Mutations in a minibinder against an AbiEi antitoxin domain

The surface this binder covers lies near the C-terminal end of its target, a bacterial AbiEi antitoxin C-terminal domain-containing protein. It is built mostly from loops, with a small helical contribution, and mixes nonpolar side chains with charged ones. The binder is an 85-residue minibinder. Nothing here has been measured: both the structures and the effects of the mutations are computed predictions.

Target sequence: MQLSEFIKERLSLEKYSFSTEELYTAIEKDKKYVKSDLSYLTKKGDIISLRKGFYLIIPPRYSKQAKLPIELYSDNLFKSIDRPYYIGLYSAAKFHGASHQQIQRDYIITSTPTLLDIDKGAINLRFFTISKWPRKNITTKKSDAGYFKISDSVLTAVDLIYHQTKLGGINRMLSVLEELIEEIQVSDLRDLLKWYPHKSALQRFGFLLEELQADEKLTSILFEYIDSNKFYPVLLSPKSNQKPGAVDNKWKVDVNIKLESDL

Starting binder sequence: MGRLSPKARKMLLDFLEMLKEEFPDNPEVQEYADDAIAFLEGGGGAEGLRAQIARTRAMIAYFREREDPLEDPLLYILAKLERAQ

In silico complex, binder last:
Amino acid sequence: MQLSEFIKERLSLEKYSFSTEELYTAIEKDKKYVKSDLSYLTKKGDIISLRKGFYLIIPPRYSKQAKLPIELYSDNLFKSIDRPYYIGLYSAAKFHGASHQQIQRDYIITSTPTLLDIDKGAINLRFFTISKWPRKNITTKKSDAGYFKISDSVLTAVDLIYHQTKLGGINRMLSVLEELIEEIQVSDLRDLLKWYPHKSALQRFGFLLEELQADEKLTSILFEYIDSNKFYPVLLSPKSNQKPGAVDNKWKVDVNIKLESDL
Amino acid sequence: MGRLSPKARKMLLDFLEMLKEEFPDNPEVQEYADDAIAFLEGGGGAEGLRAQIARTRAMIAYFREREDPLEDPLLYILAKLERAQ
Repeated sequence: MQLSEFIKERLSLEKYSFSTEELYTAIEKDKKYVKSDLSYLTKKGDIISLRKGFYLIIPPRYSKQAKLPIELYSDNLFKSIDRPYYIGLYSAAKFHGASHQQIQRDYIITSTPTLLDIDKGAINLRFFTISKWPRKNITTKKSDAGYFKISDSVLTAVDLIYHQTKLGGINRMLSVLEELIEEIQVSDLRDLLKWYPHKSALQRFGFLLEELQADEKLTSILFEYIDSNKFYPVLLSPKSNQKPGAVDNKWKVDVNIKLESDL
Repeated sequence: MGRLSPKARKMLLDFLEMLKEEFPDNPEVQEYADDAIAFLEGGGGAEGLRAQIARTRAMIAYFREREDPLEDPLLYILAKLERAQ
């Protein structure tokens, strides 16, 4: 089987990526001739070398953008490096219908150790790591290329709040959070509260839910959970030196920034 | 910290007592909590305030290095101390 036939066959099966191991298993050619063919197709833009030993296949319908949607290859990428993942943050928010602007970067959560960010032309991947893998709140969705994993609406919201200092701050995510809270199911919140470790992020989330006029059932469940044990004052914005707030709300959140949508 | 409401003072004391209960064998955390409680109850003037700010920054760095969420209440304490400066 020739490289061009391999690529054509994978595209016919809706497979938009391959590892070099998959390729060498399927191809009869000498390894040095395969490397030359890969270089040629990469220069043509028919494939992208995403990382060592892993390629994306750019079908004609994406050739003008030179950008392949993350859901078409993320599952195969993380299988190839044997790491758990979910598409998260602003990228997951898009799948929940909670994005008011085109996303320039794609966000993936994975386990430790740290994974270097990837920038290949129009493909820009940002990786965040966690040490204890979530037991719940990761869902499976279907794309043209099979199944992929994303955070559900509630995990997406708390992850955004938890990582705010790396994502441009609370004000930039307010419109996204406002859209996400309309998608949050009570059952997903109850699932999150069985395992989620960052109580300060939950306090900030509860305050923001009320500020954004979320369903009172969500805030009641969240507050009952938080209030079941002692909890302590936290800043809304941990990195900000602004001092506009008070801590006298039930969530014990010091509102140390002025809340304004960044749109 | 002379501008703390009685409610805010109680919340900070409760947090510091929790630190002592959760870290019974950690002398760094024990010393910080004892010093912070004593400061909240007795003050210490400008020199005492500067010392408590320095101790709080050190404890923040301690928990930050360990990726411990207890960094967040300590950042709140630091913000209150710095406002009193």

In the starting model, helix 1 of the binder sets Met11 against the target's Pro233 and Lys252, and Phe15 and Met18 against its Tyr232. Helix 4 meets the target through the binder's Asp72, Pro73, Tyr76, Ala79 and Lys80. Each mutant is made from the running best, initially the starting design, and compared with it.

1. What does P69Y+Y76K do? It brings a large predicted loss. Both positions are in helix 4, where Pro69 has no lasting contact with the target and Tyr76 lies against the target's Pro233, Val234, Leu235, Val247 and Asp254. The mutant cannot be placed reliably on the target. Trading an aromatic ring for a charged chain on this mostly nonpolar patch is a plausible cause, but the two mutations are not tested separately.

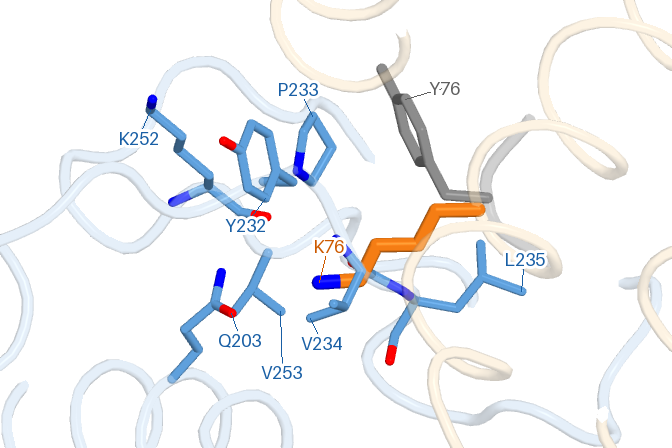
Y76K overlaid on the earlier design's pose, with the old side chain in gray, the new one in orange and target residues, including Pro233, Val234 and Leu235, in blue. Throughout, dashed lines are the polar contacts of just the one model drawn; only those that persist from model to model count as bonds in the text.

2. How does M11W fare in helix 1? It underperforms the running best in silico by a wide margin. The binder's flexible Met11 fits against the target's Pro233 and Lys252, whereas the tryptophan mutant has no dependable docked position. The rigid double ring may be too bulky for that space.

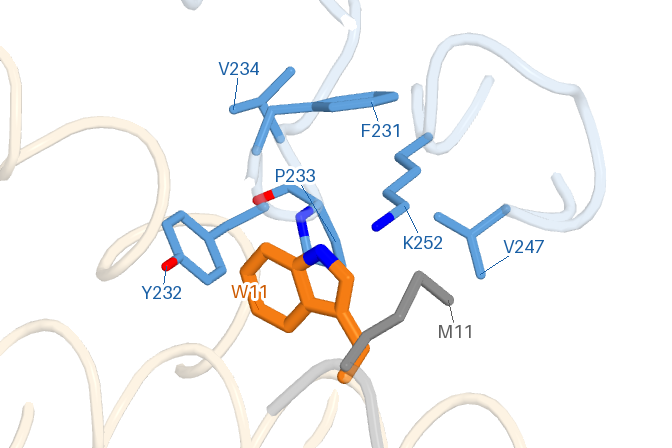
M11W superimposed on the earlier pose, near target Pro233, Val247 and Lys252.

3. What comes of Y76E+A79T? The predicted loss is large. Tyr76 and Ala79, about a turn apart on helix 4, both rest on the target's Leu235, and with both replaced the binder's placement becomes uncertain. Glutamate probably suits neither the nonpolar patch nor the target's acidic Asp254, and threonine is less comfortable in a helix than alanine. Either mutation could contribute.

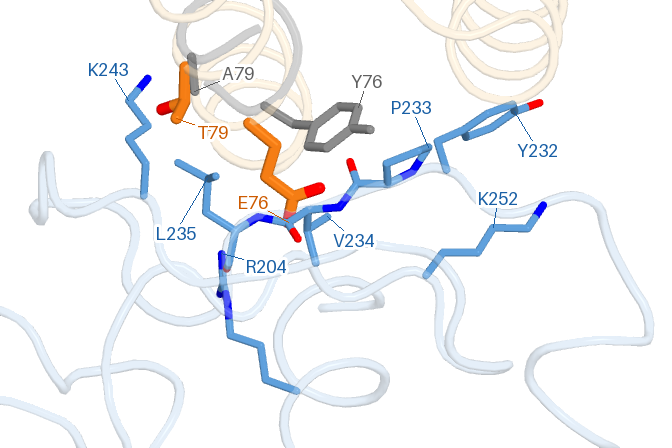
Y76E+A79T overlaid on the earlier pose, with target Pro233, Val234 and Leu235.

4. What is the effect of L75R? The mutant underperforms in silico. Leu75 in helix 4 only grazes the target's Leu235 and Pro238, while arginine puts a positive charge close to the target's Lys239. Repulsion is the likely explanation, a reminder that even a peripheral residue must suit the charges around it.

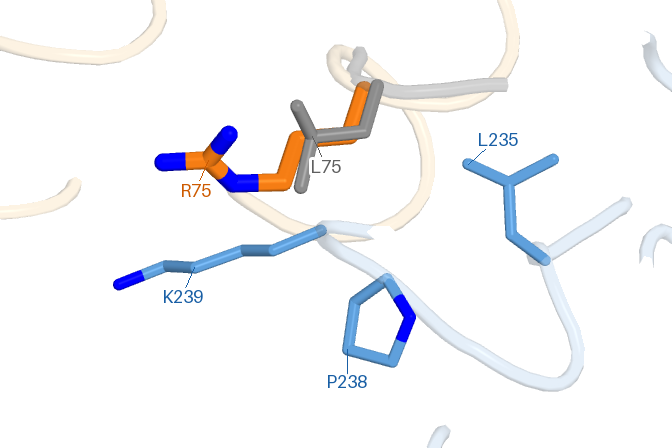
L75R beside target Leu235, Pro238 and Lys239.

5. How does Y76V compare with the running best? It shows a large predicted loss. The binder's tyrosine spans the target from Pro233, Val234 and Leu235 to Val247 and Asp254, and no convincing complex emerges with valine. Being nonpolar is apparently not enough here: a short, branched side chain probably cannot cover what the ring covers.

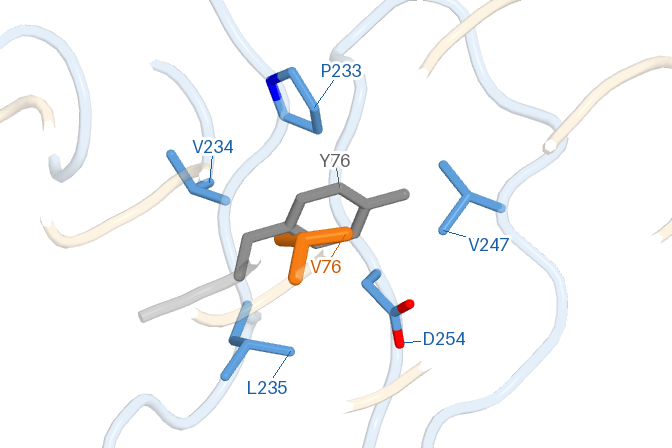
Y76V with target Pro233, Val234, Leu235, Val247 and Asp254.

6. What happens with D72Q? The result is a predicted loss. Asp72 in helix 4 sits against the target's Ser200, hydrogen bonds to it and forms a salt bridge with the target's Arg204. With glutamine, the model cannot settle how the binder docks. Glutamine can still make hydrogen bonds, so the negative charge or shorter reach of aspartate seems to matter.

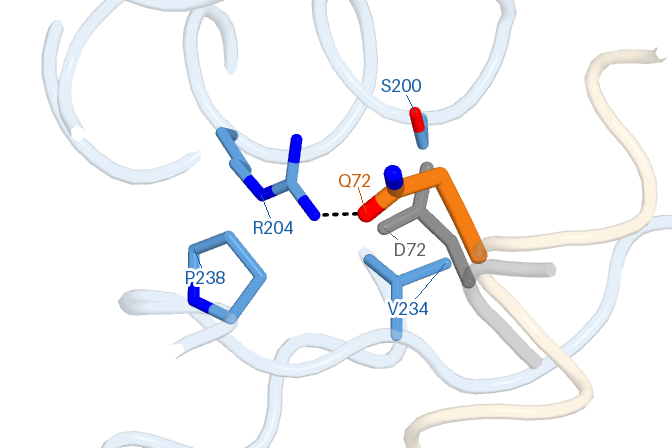
D72Q with target Ser200, Arg204, Val234 and Pro238.

7. What does R83A do at the end of helix 4? It performs about the same in silico, and the starting design remains the running best. The binder's Arg83 just brushes the target's Lys243, while alanine rests on the target's Pro244. One modest contact seems to stand in for another.

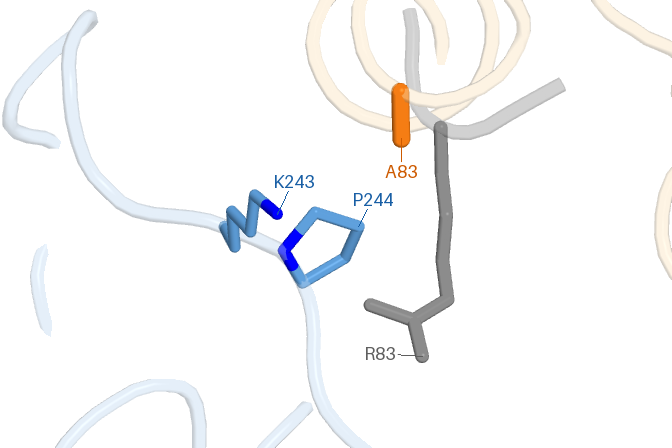
R83A next to target Lys243 and Pro244.

8. How does P73N turn out? It gives a large predicted gain and becomes the running best. Pro73 in helix 4 leans on the target's Tyr232 and Val234, whereas Asn73 hydrogen bonds to the backbone of the target's Tyr232 and Pro233. Loops often leave backbone groups free to pair, and an asparagine amide can donate hydrogen bonds that proline cannot. This pairing probably explains the gain, though removing proline may also ease the helix.

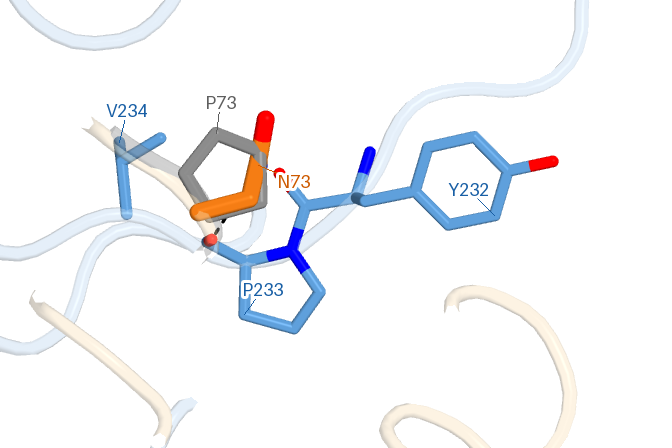
P73N with target Tyr232, Pro233 and Val234.

9. With Asn73 in the binder, what does Y76R do? It underperforms heavily in silico. The tyrosine still covers the patch around the target's Val234 and Leu235, and the arginine mutant finds no reliable position. Arginine could in principle pair with the target's Asp254, but a complementary charge appears to be no substitute for a broad ring.

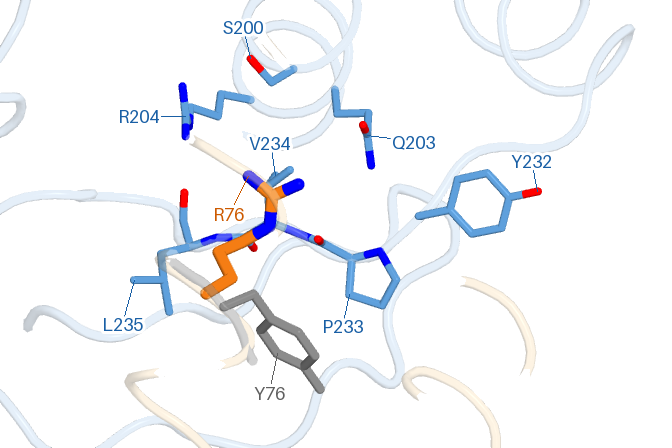
Y76R superimposed on the earlier pose, with target Arg204, Pro233, Val234 and Leu235.

10. What follows from D72Y+R83K? A large loss is predicted. In the running best, Asp72 engages the target's Ser200 and Arg204, and Arg83 now lies against the target's Pro244 and hydrogen bonds to its backbone. The mutant's docking is too uncertain to show new contacts. The earlier D72Q result casts suspicion on losing the aspartate, although this pair does not isolate it.

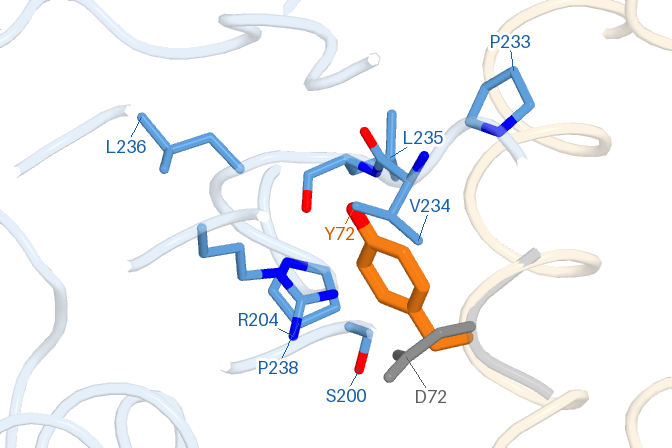
D72Y overlaid on the earlier pose, near target Ser200, Arg204 and Val234.

11. What does the added hydroxyl of F15Y do? The mutant falls far below the running best, a large predicted loss. Like Phe15 in helix 1, Tyr15 touches the target's Tyr232, and it also reaches the target's Pro233 and hydrogen bonds to its backbone. But the binder shifts: its Met11 leaves the target's Pro233 and Lys252, and its Asn73 loses the hydrogen bond to the Tyr232 backbone. The new local contact seems to cost more elsewhere than it adds.

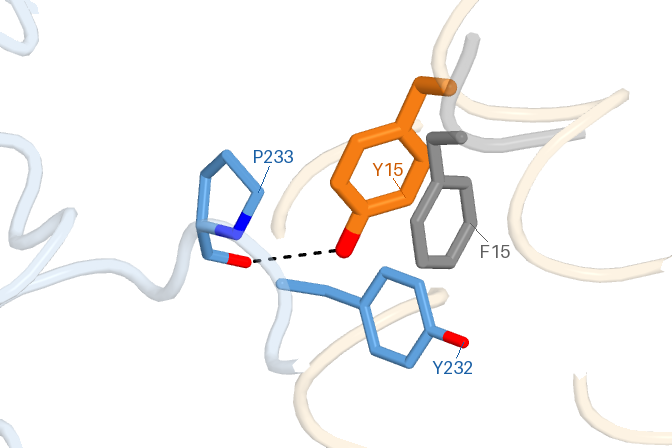
F15Y with target Tyr232 and Pro233, the old binder overlaid on the new pose.

12. How does Y76W fare? It outperforms the running best in silico and is carried forward with P73N. Trp76 keeps contact with the target's Pro233, Val234, Leu235 and Asp254, though not Val247 in this model, and adds a hydrogen bond to Asp254. Set beside the lysine, glutamate, valine and arginine mutants, this suggests that the patch favors a large aromatic face, with the indole NH offering a partner to the nearby carboxylate.

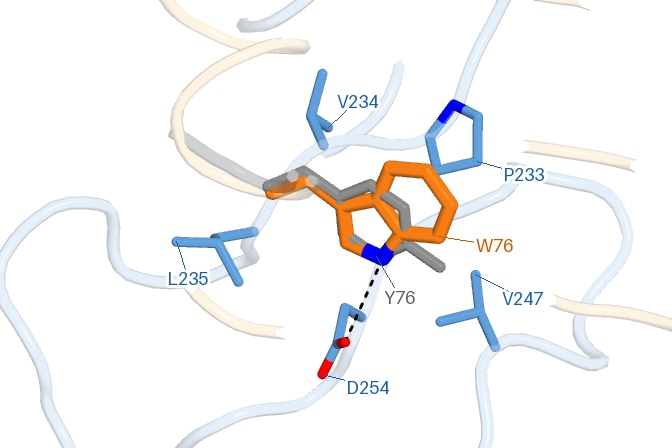
Y76W against target Pro233, Val234, Leu235, Val247 and Asp254.

13. What is the effect of K7R in helix 1? The prediction is essentially unchanged, and the mutation is not kept. The binder's Lys7 scarcely reaches the target's Asp248, while arginine lies against it and hydrogen bonds to the backbone of the target's Val247 and Asp248. The contacts do not explain why no gain follows.

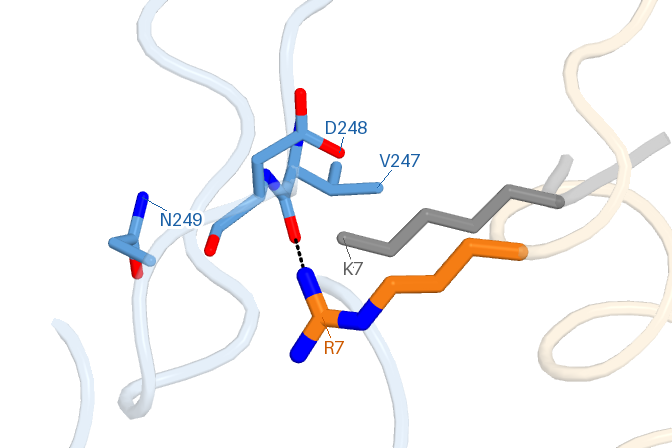
K7R beside target Val247, Asp248 and Asn249.

14. What do the larger side chains of L75F+A79M bring? They bring a predicted loss. In helix 4, Phe75 only skims the target's Leu235 and Pro238, as leucine does, and Met79 rests on Leu235, as alanine does. The extra bulk finds no new partners, but the contacts reveal neither the cause of the loss nor which mutation is responsible.

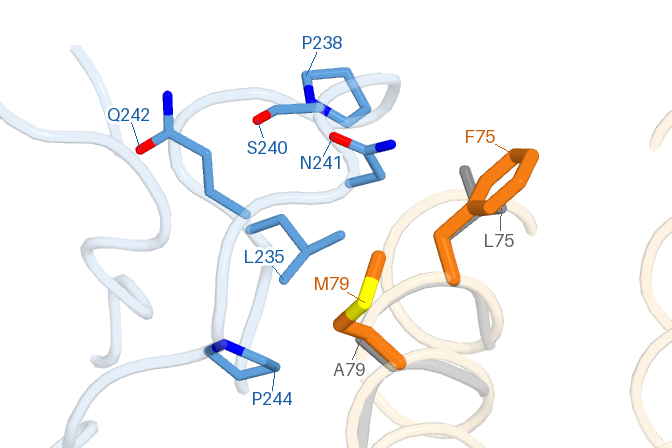
L75F+A79M with target Leu235, Pro238 and Pro244.

15. How does K80R+R83A compare? It yields a predicted gain and becomes the running best. In helix 4, Arg80 keeps the salt bridge that Lys80 makes with the target's Asp254, and also lies against the target's Pro244 and hydrogen bonds to the backbone of its Gly245. Ala83 retains the arginine's contact with Pro244 but gives up the target's Lys243. Elsewhere, the binder's Ser5 gains a hydrogen bond to the target's Asp248, and the binder's Lys7 settles against that residue. Since R83A alone is neutral, the broader guanidinium group of Arg80 is the likelier source of the gain, though that comparison comes from an earlier design and K80R is never tested alone.

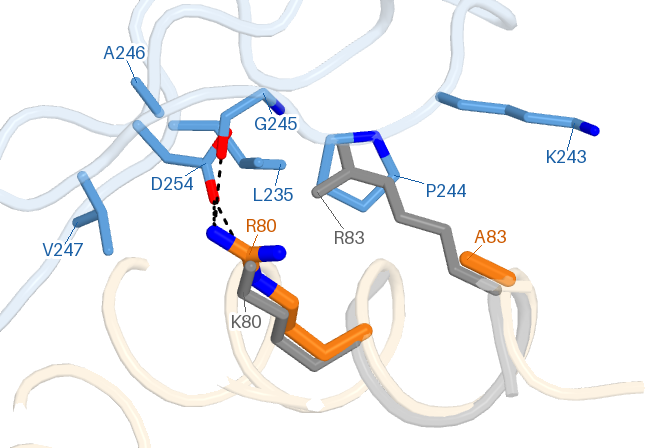
K80R+R83A with target Lys243, Pro244, Gly245 and Asp254.

The overall best design carries P73N+Y76W+K80R+R83A. It far outperforms the start in silico, and its interface is modelled with confidence, with Trp76 also touching the target's Val247.

Final binder sequence: MGRLSPKARKMLLDFLEMLKEEFPDNPEVQEYADDAIAFLEGGGGAEGLRAQIARTRAMIAYFREREDPLEDNLLWILARLEAAQ

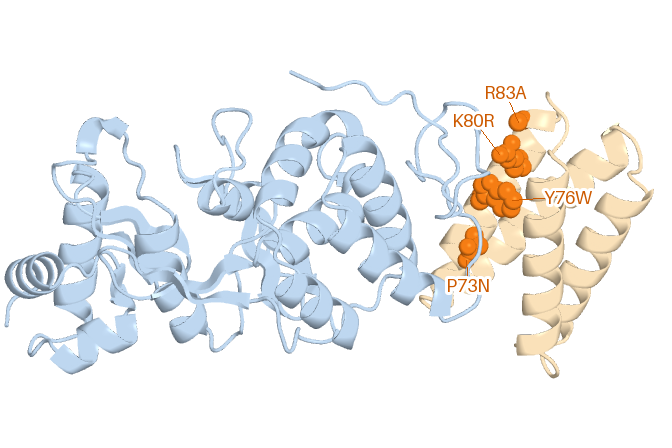
The whole final complex, with the target in pale blue, the binder in pale orange and the side chains of P73N+Y76W+K80R+R83A as orange spheres.

The predictions favor a binder anchored by a large aromatic residue at position 76, preferably tryptophan, which covers the target's Pro233, Val234 and Leu235 and hydrogen bonds to its Asp254. Around that anchor they favor well-matched polar groups: aspartate at 72 for the target's Ser200 and Arg204, asparagine at 73 for the backbone of its Tyr232 and Pro233, and probably arginine at 80 for its Gly245 and Asp254. Alanine suffices at 79 and 83. On helix 1, the nonpolar Met11, Phe15 and Met18 cover the target around Tyr232 and Pro233, although Met18 is never varied. The predictions argue against a small or charged residue at 76, giving up the aspartate at 72, tryptophan at 11, a hydroxyl on the ring at 15, a positive charge at 75 beside the target's Lys239, and enlarging 75 and 79 together.